Interviewer: The target is the VirK protein from Pseudomonas: MKPCYAAALLAFSLPGLAHAGDALPTYSAITQALNTGESVAVVIDLGQCKSSIAGAEPSKTKGGKRIDAYRITPDGTLAFSDTHFSLDRDNKPIEQFIRYQIRSNGTATFSMTTLNVPGYQQVGSPVSYDCAVGKGLSFFTS

The starting minibinder is: EIIRAFLDMDPNLGFILIVIDDKPFLLMYDVDENEAVASSDGGDMEARRDPEGKFLYITFTFDGKRYLATINLETKELTVEEL

Predicted starting complex, target first:
Amino acid sequence: MKPCYAAALLAFSLPGLAHAGDALPTYSAITQALNTGESVAVVIDLGQCKSSIAGAEPSKTKGGKRIDAYRITPDGTLAFSDTHFSLDRDNKPIEQFIRYQIRSNGTATFSMTTLNVPGYQQVGSPVSYDCAVGKGLSFFTS
Amino acid sequence: EIIRAFLDMDPNLGFILIVIDDKPFLLMYDVDENEAVASSDGGDMEARRDPEGKFLYITFTFDGKRYLATINLETKELTVEEL
Repeated sequence: MKPCYAAALLAFSLPGLAHAGDALPTYSAITQALNTGESVAVVIDLGQCKSSIAGAEPSKTKGGKRIDAYRITPDGTLAFSDTHFSLDRDNKPIEQFIRYQIRSNGTATFSMTTLNVPGYQQVGSPVSYDCAVGKGLSFFTS
Repeated sequence: EIIRAFLDMDPNLGFILIVIDDKPFLLMYDVDENEAVASSDGGDMEARRDPEGKFLYITFTFDGKRYLATINLETKELTVEEL
């Protein structure tokens, strides 16, 4: 008969470890959450950002996503990207190629390139928005 | 097989979208570290530059097939081909 071990039973669930919806108000909080393997979501409100196009009206674009693959560069930039299927103003199908860059000082850039569908050819010039953590891009544990 | 590829090169960071048969594959290239990071769908990815640093070569697996992405870092042209 094989020897039995007294197993350490560490099956405790801490109520506070499920931090769904907890705000991450700083670059340090965001990167710390990601570095410890927590799930992080970004909520987008481009109306709080400044467009790269001089004199442009504020965007009404709002959205959100969970951060999947990301890179933190040697200069501390948190980077990730996404694609988003949508319709243009004439209800024609488009794909949007989106880039996120969040710098250690809390400034951020949201960049977007529009592709037509089904051809996936670029339509117009890329557009960028100057945002910040807590201004146009808000982060949460999810 | 229909392949489309897009590069948006910042001074420090390249963002790459590759569409293969309407399936997107996202990756990023760190210029200073000479390193590439793929989305969660990427597999067996390697990045290398030629000795003069003019071309970037990225090999990867997507949907069971091998691909080579080639970037001319001077012209910003990007091509993708199945191996």

Designer: All structures and binding effects here are computed, not measured, and may be mistaken.

Interviewer: Does changing the binder's Phe15 to Arg, Val19 to Leu and Asp30 to Ser favour binding?

Designer: It is predicted to disfavour binding strongly, so the starting design stays. Phe15, on strand 2, lies against the target's Ala79, Phe97, Arg99 and Gln101. Val19 meets target Tyr120, and Asp30, on strand 3, forms a salt bridge with target Arg71. The variant has no reliable pose. Adding a positive charge near one arginine while removing another's partner could explain that.

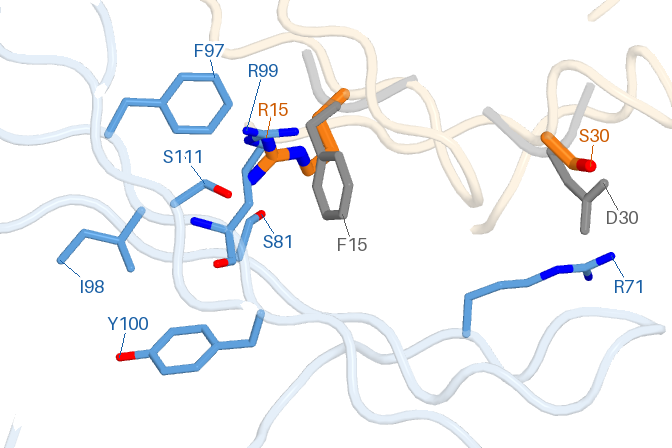
Phe15 to Arg and Asp30 to Ser are laid onto the earlier pose near target Arg71, Phe97 and Arg99, with old side chains gray, new ones orange and target residues blue. Here and below, any dashes link polar atoms that lie close in one sampled model; the text follows the consensus of the predictions, so the two can differ.

Interviewer: With only Val19 to Ile, how does the binder compare with the start?

Designer: It is predicted to bind far worse, and is dropped. Valine rests against target Tyr120, whereas the isoleucine variant cannot be placed confidently. The contacts don't explain so large an effect from one extra carbon.

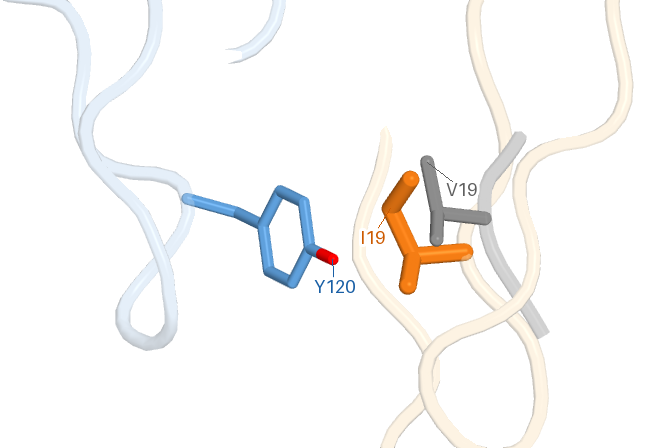
Val19 to Ile is shown beside target Tyr120.

Interviewer: Does the binder hold more tightly with Asp8 to Glu?

Designer: Yes, it is predicted to, and this becomes the best design so far. Both side chains reach from strand 1 to target Arg99, though glutamate lacks aspartate's salt bridge here. Binder Glu35 also gains packing against target Arg71. The longer side chain may simply fit better.

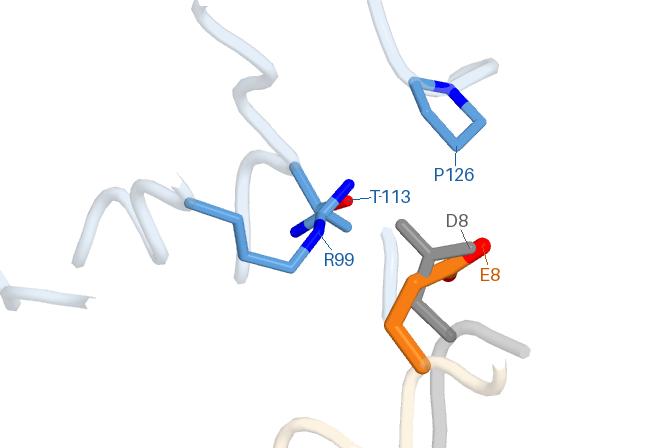
Asp8 to Glu is shown with target Arg99, Thr113 and Pro126.

Interviewer: On that binder, do Leu13 to Tyr, Glu35 to Leu and Ala36 to Gly compromise binding?

Designer: Yes, severely in the prediction, and none is kept. Leu13 touches target Thr73, Glu35 on strand 4 pairs with target Arg71, and Ala36 has no steady contact. No dependable complex emerges, so the bulky ring, the lost charge and a loosened strand all remain possible causes.

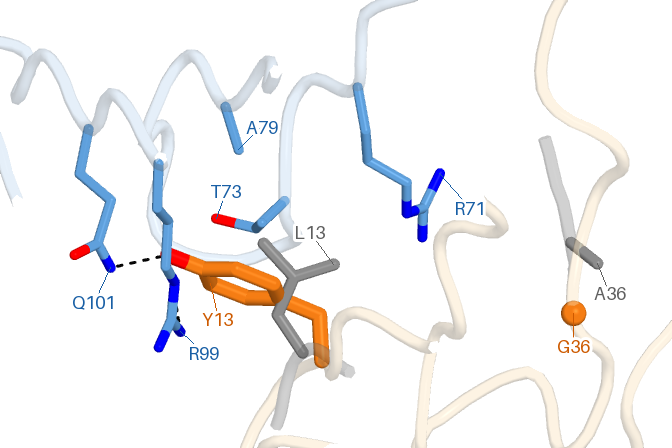
Leu13 to Tyr and Ala36 to Gly appear near target Arg71, Thr73 and Ala79.

Interviewer: How would you classify Arg4 to Lys, Val19 to Ile and Ala38 to Gly in the binder?

Designer: Neutral for predicted affinity, so they aren't adopted. Lys4 keeps strand 1 against target Tyr120 but loses arginine's hydrogen bond to the target's Gly119 backbone. Position 38 still grazes target Ala69. Ile19 meets Tyr120, which gains contacts with binder Phe6 and Asp22. Tolerance of isoleucine therefore seems to depend on its surroundings.

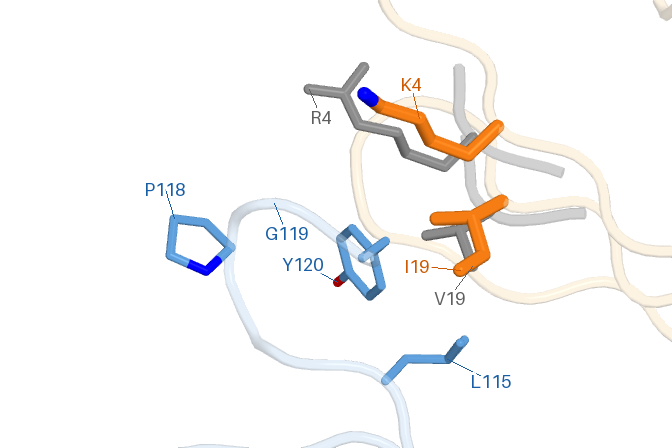
Arg4 to Lys and Val19 to Ile appear with target Gly119 and Tyr120.

Interviewer: How would the binder changes Asp10 to Glu, Leu13 to Met and Glu35 to Asp alter the interaction?

Designer: They are expected to leave its strength about the same, and aren't kept. Position 10 trades a hydrogen bond with target Gln101 for packing. Met13 reaches target Ala79 as well as Thr73, while the shorter Asp35 keeps the salt bridge to target Arg71 but loses packing there. Gains and losses may cancel.

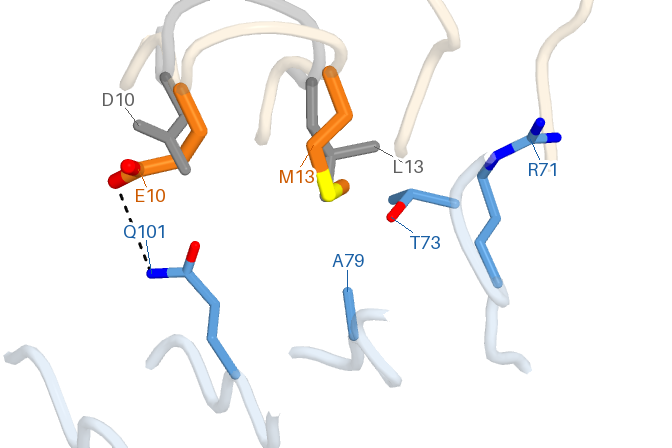
Leu13 to Met and Asp10 to Glu are shown with target Thr73, Ala79 and Gln101.

Interviewer: Does Leu26 to Asn in the binder favour or disfavour binding?

Designer: It disfavours predicted binding, so leucine stays. From strand 3, leucine covers the target's Ser81, Asp82, Thr83 and Phe97. Polar asparagine only brushes them, and that lost packing probably accounts for the cost.

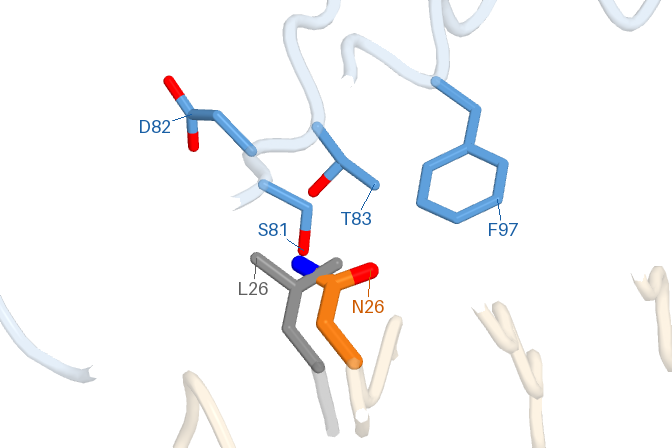
Leu26 to Asn is shown facing target Ser81, Asp82, Thr83 and Phe97.

Interviewer: After Phe6 to Tyr, Glu8 to Leu and Leu26 to Glu, how does the binder compare with the best design so far?

Designer: Its computed binding is far worse, and it is set aside. Phe6, on strand 1, nestles among target Phe97, Thr113, Leu115 and Gln122. The variant's placement is uncertain, but it may bury a hydroxyl there, deprive target Arg99 of a nearby acid and push a negative charge toward target Asp82.

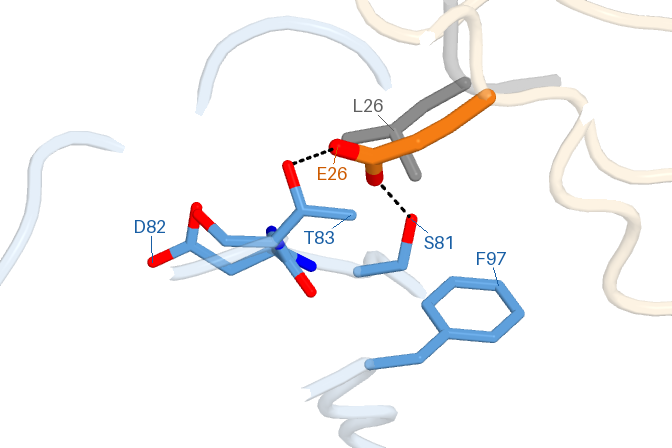
Leu26 to Glu appears with target Ser81, Asp82, Thr83 and Phe97.

Interviewer: Is a binder with Phe6 to Gly, Asp30 to Arg and Asp32 to Gly any tighter?

Designer: No, predicted binding is much weaker, and nothing carries forward. There is no trustworthy pose. The glycines remove the ring beside target Phe97 and a loop side chain touching target Pro74, while Arg30 could repel target Arg71. Any of these might contribute.

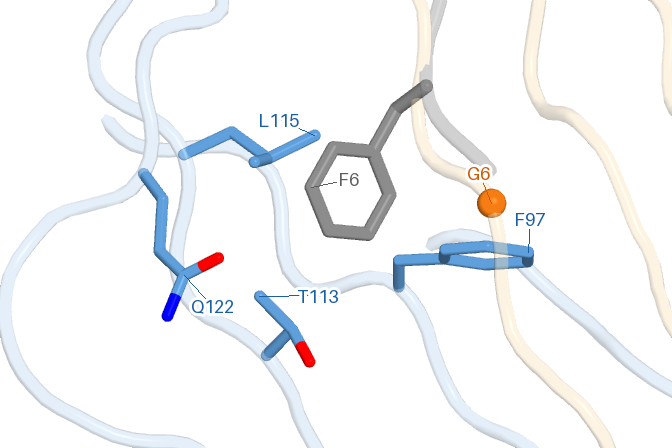
Phe6 to Gly is laid onto the earlier pose near target Phe97, Thr113, Leu115 and Gln122.

Interviewer: Do Arg4 to Trp, Phe15 to Ser and Leu26 to Gln compromise the binder's hold?

Designer: Yes, the predicted loss is large, so they are discarded. The original residues touch target Tyr120 and flank target Phe97, while the variant finds no convincing position. Replacing Phe15's broad ring with a small polar group is a plausible cause, though it isn't isolated.

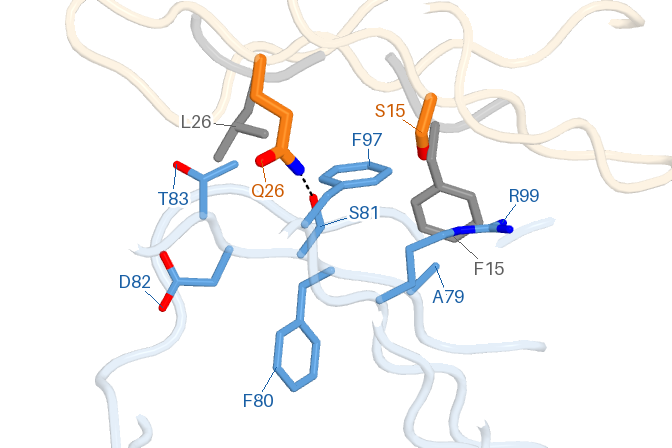
Phe15 to Ser and Leu26 to Gln are shown near target Ala79, Ser81, Phe97 and Arg99.

Interviewer: Are the binder changes Arg4 to Lys, Leu26 to Gln and Met28 to Ile enhancing, neutral or detrimental?

Designer: Neutral as modelled, so the best design so far stands. Gln26 hydrogen-bonds to target Ser81 and the Asp82 backbone but gives up target Phe97. On the same strand, Ile28 keeps methionine's contacts with target Ala79 and Phe80, losing Tyr70. Lys4 again loses the bond to target Gly119. The new polar contacts may offset these losses.

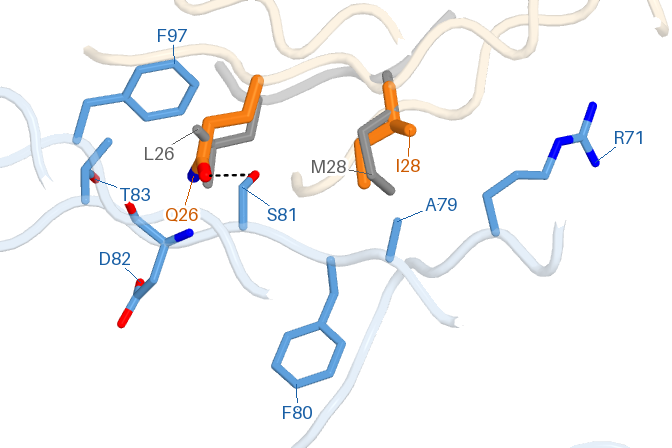
Leu26 to Gln and Met28 to Ile appear along target Ala79, Phe80, Ser81 and Asp82.

Interviewer: What would Leu26 to Asn, Asp32 to Lys and Leu56 to Ala do to the binder's interaction?

Designer: They likely wouldn't change its predicted strength, and aren't adopted. Asn26 again only skims leucine's patch, Lys32 touches target Pro74 as aspartate does, and position 56 has no steady contact either way. Binder Met28 gains target Arg71, while Glu35 loses packing there. Since Asn26 alone is worse, its companions apparently compensate.

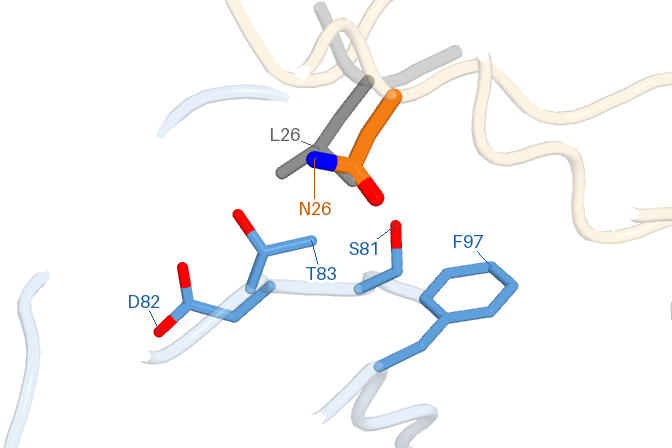
Leu26 to Asn is drawn beside target Ser81, Asp82, Thr83 and Phe97.

Interviewer: Does combining Leu26 to Asn, Met28 to Ile and Asp32 to Lys in the binder favour binding?

Designer: It is predicted to, and all three join Glu8 in the best design so far. Asn26 remains loosely engaged, Ile28 lies on target Ala79 and Phe80, and Lys32 keeps target Pro74. Binder Leu13 gains target Ala79 and Gln101, although Arg4 loses its bond to target Gly119. Isoleucine suits strands and may help seat the sheet, but the credit belongs to the combination.

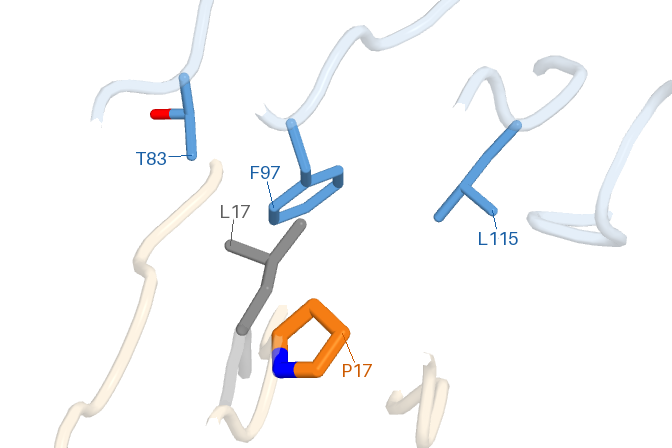
Met28 to Ile and Leu26 to Asn appear near target Ala79, Phe80, Ser81 and Phe97.

Interviewer: Returning to the design before that combination, how does the binder compare after Leu17 to Pro?

Designer: It is predicted to bind far worse, and proline is rejected. Leu17, on strand 2, presses against target Thr83 and Phe97. Proline lacks the backbone hydrogen used in strand pairing, so a distorted sheet may explain why no reliable pose emerges.

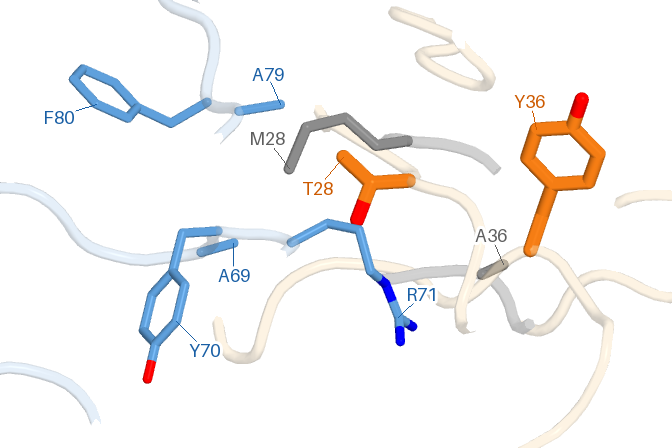
Leu17 to Pro is shown with target Thr83, Phe97 and Leu115.

Interviewer: On that same earlier binder, do Ile16 to Val, Met28 to Thr and Ala36 to Tyr tighten binding?

Designer: No, modelled binding is much weaker, and none is retained. Ile16 hardly reaches target Phe97, Ala36 has no steady partner, and Met28 covers target Tyr70, Ala79 and Phe80. Threonine may underfill that patch, or tyrosine may crowd it, but the variant's position is unresolved.

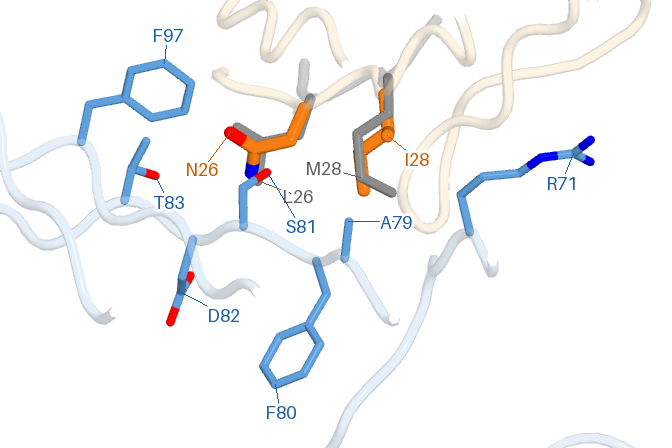
Met28 to Thr and Ala36 to Tyr are laid onto the earlier pose near target Tyr70, Ala79 and Phe80.

Interviewer: With Asn26, Ile28 and Lys32 in place, do the binder changes Arg4 to Lys, Asn12 to Lys and Ala38 to Gly compromise binding?

Designer: No, they are a predicted improvement, and all carry forward. In a loop, Lys12 replaces a hydrogen bond to target Asp75 with a salt bridge and also bonds to target Thr77. Lys4 keeps target Tyr120, Gly38 still grazes target Ala69, Ile28 gains target Tyr70 and Arg71, and binder Ser40's backbone bonds to target Asp68. The new charge pair plausibly helps, though it isn't isolated.

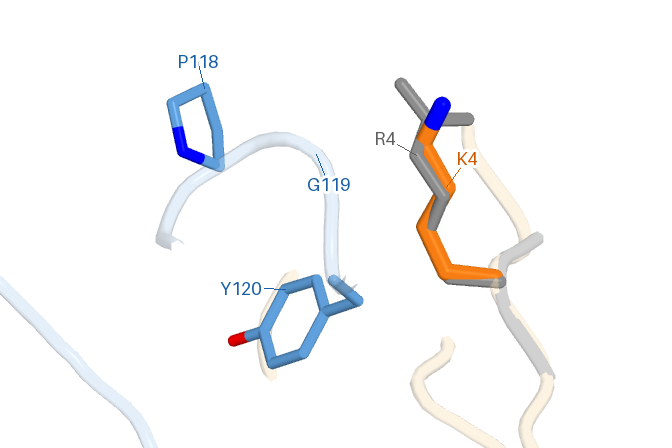
Arg4 to Lys is shown with target Pro118, Gly119 and Tyr120.

Interviewer: How would you classify the binder's Phe6 to Leu?

Designer: Strongly detrimental to predicted affinity, so phenylalanine stays. Leucine retains target Phe97 and Leu115 but misses Thr113. Binder Lys12, Ile28 and Ser40 also lose contacts, although Glu8 gains a salt bridge to target Arg99. The ring may help position the whole sheet.

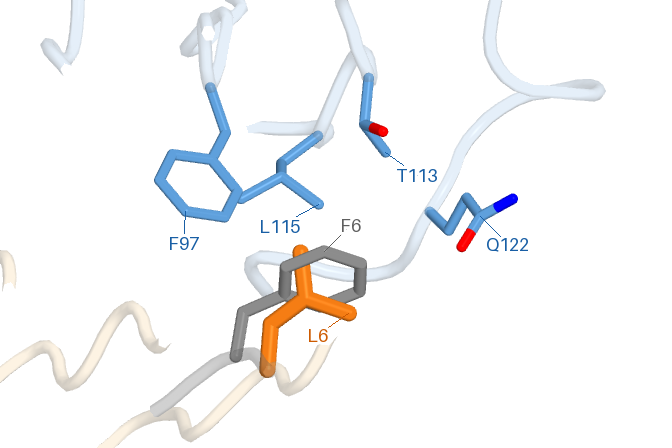
Phe6 to Leu appears among target Phe97, Thr113, Leu115 and Gln122.

Interviewer: How would Leu13 to Val, Asp22 to Gly and Ser39 to Met change the binder's interaction?

Designer: They are expected to weaken it greatly, and are dropped. Val13 keeps target Ala79 but loses Thr73 and Gln101. In the loops, Gly22 and Met39 merely brush target Tyr120 and Ala69, respectively. Hydrogen bonds from binder Lys12 to target Thr77 and binder Ser40 to target Asp68 disappear. Shorter reach and altered loops may both matter.

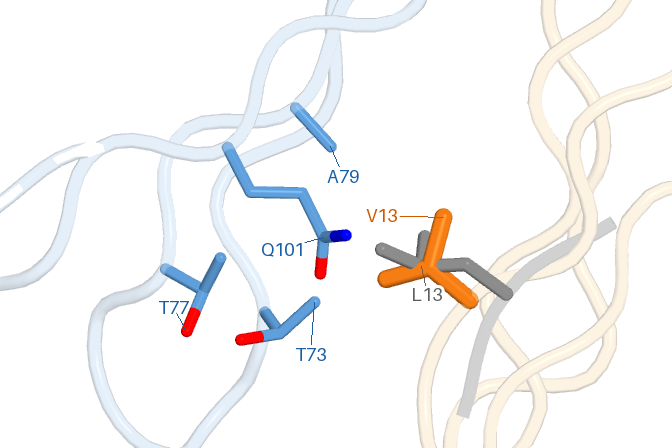
Leu13 to Val is shown with target Thr73, Thr77, Ala79 and Gln101.

Interviewer: Which design is best overall?

Designer: The one carrying Lys4, Glu8, Lys12, Asn26, Ile28, Lys32 and Gly38, predicted to bind far better than the start: EIIKAFLEMDPKLGFILIVIDDKPFNLIYDVKENEAVGSSDGGDMEARRDPEGKFLYITFTFDGKRYLATINLETKELTVEEL

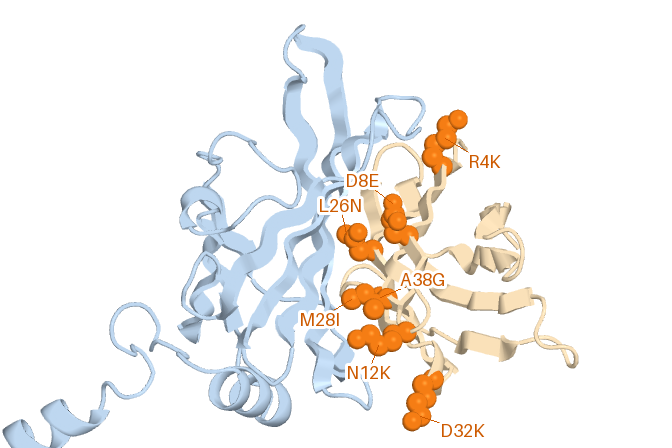
The whole final complex shows the target in pale blue and the binder in pale orange, with side chains that differ from the start as orange spheres.

Interviewer: What does this target want from a binder?

Designer: The predictions favour a sheet with a hydrophobic centre. Binder Phe6, Phe15 and Leu17 surround target Phe97, while Leu13 and Ile28 cover the area around target Ala79. Binder Lys4 and Val19 rest on target Tyr120.

Around that centre they favour complementary polar groups: binder Glu8 beside target Arg99, acids at 30 and 35 for target Arg71, Lys12 for target Asp75, and Ser40 for target Asp68.

They argue against shrinking the binder's ring at 6 or putting proline at 17. Less directly, because those changes come in groups, they discourage replacing Phe15 or removing the acids facing target Arg71. Isoleucine at 19 and asparagine at 26 each hurt predicted binding alone yet are tolerated in combinations, so those binder positions need judging in context.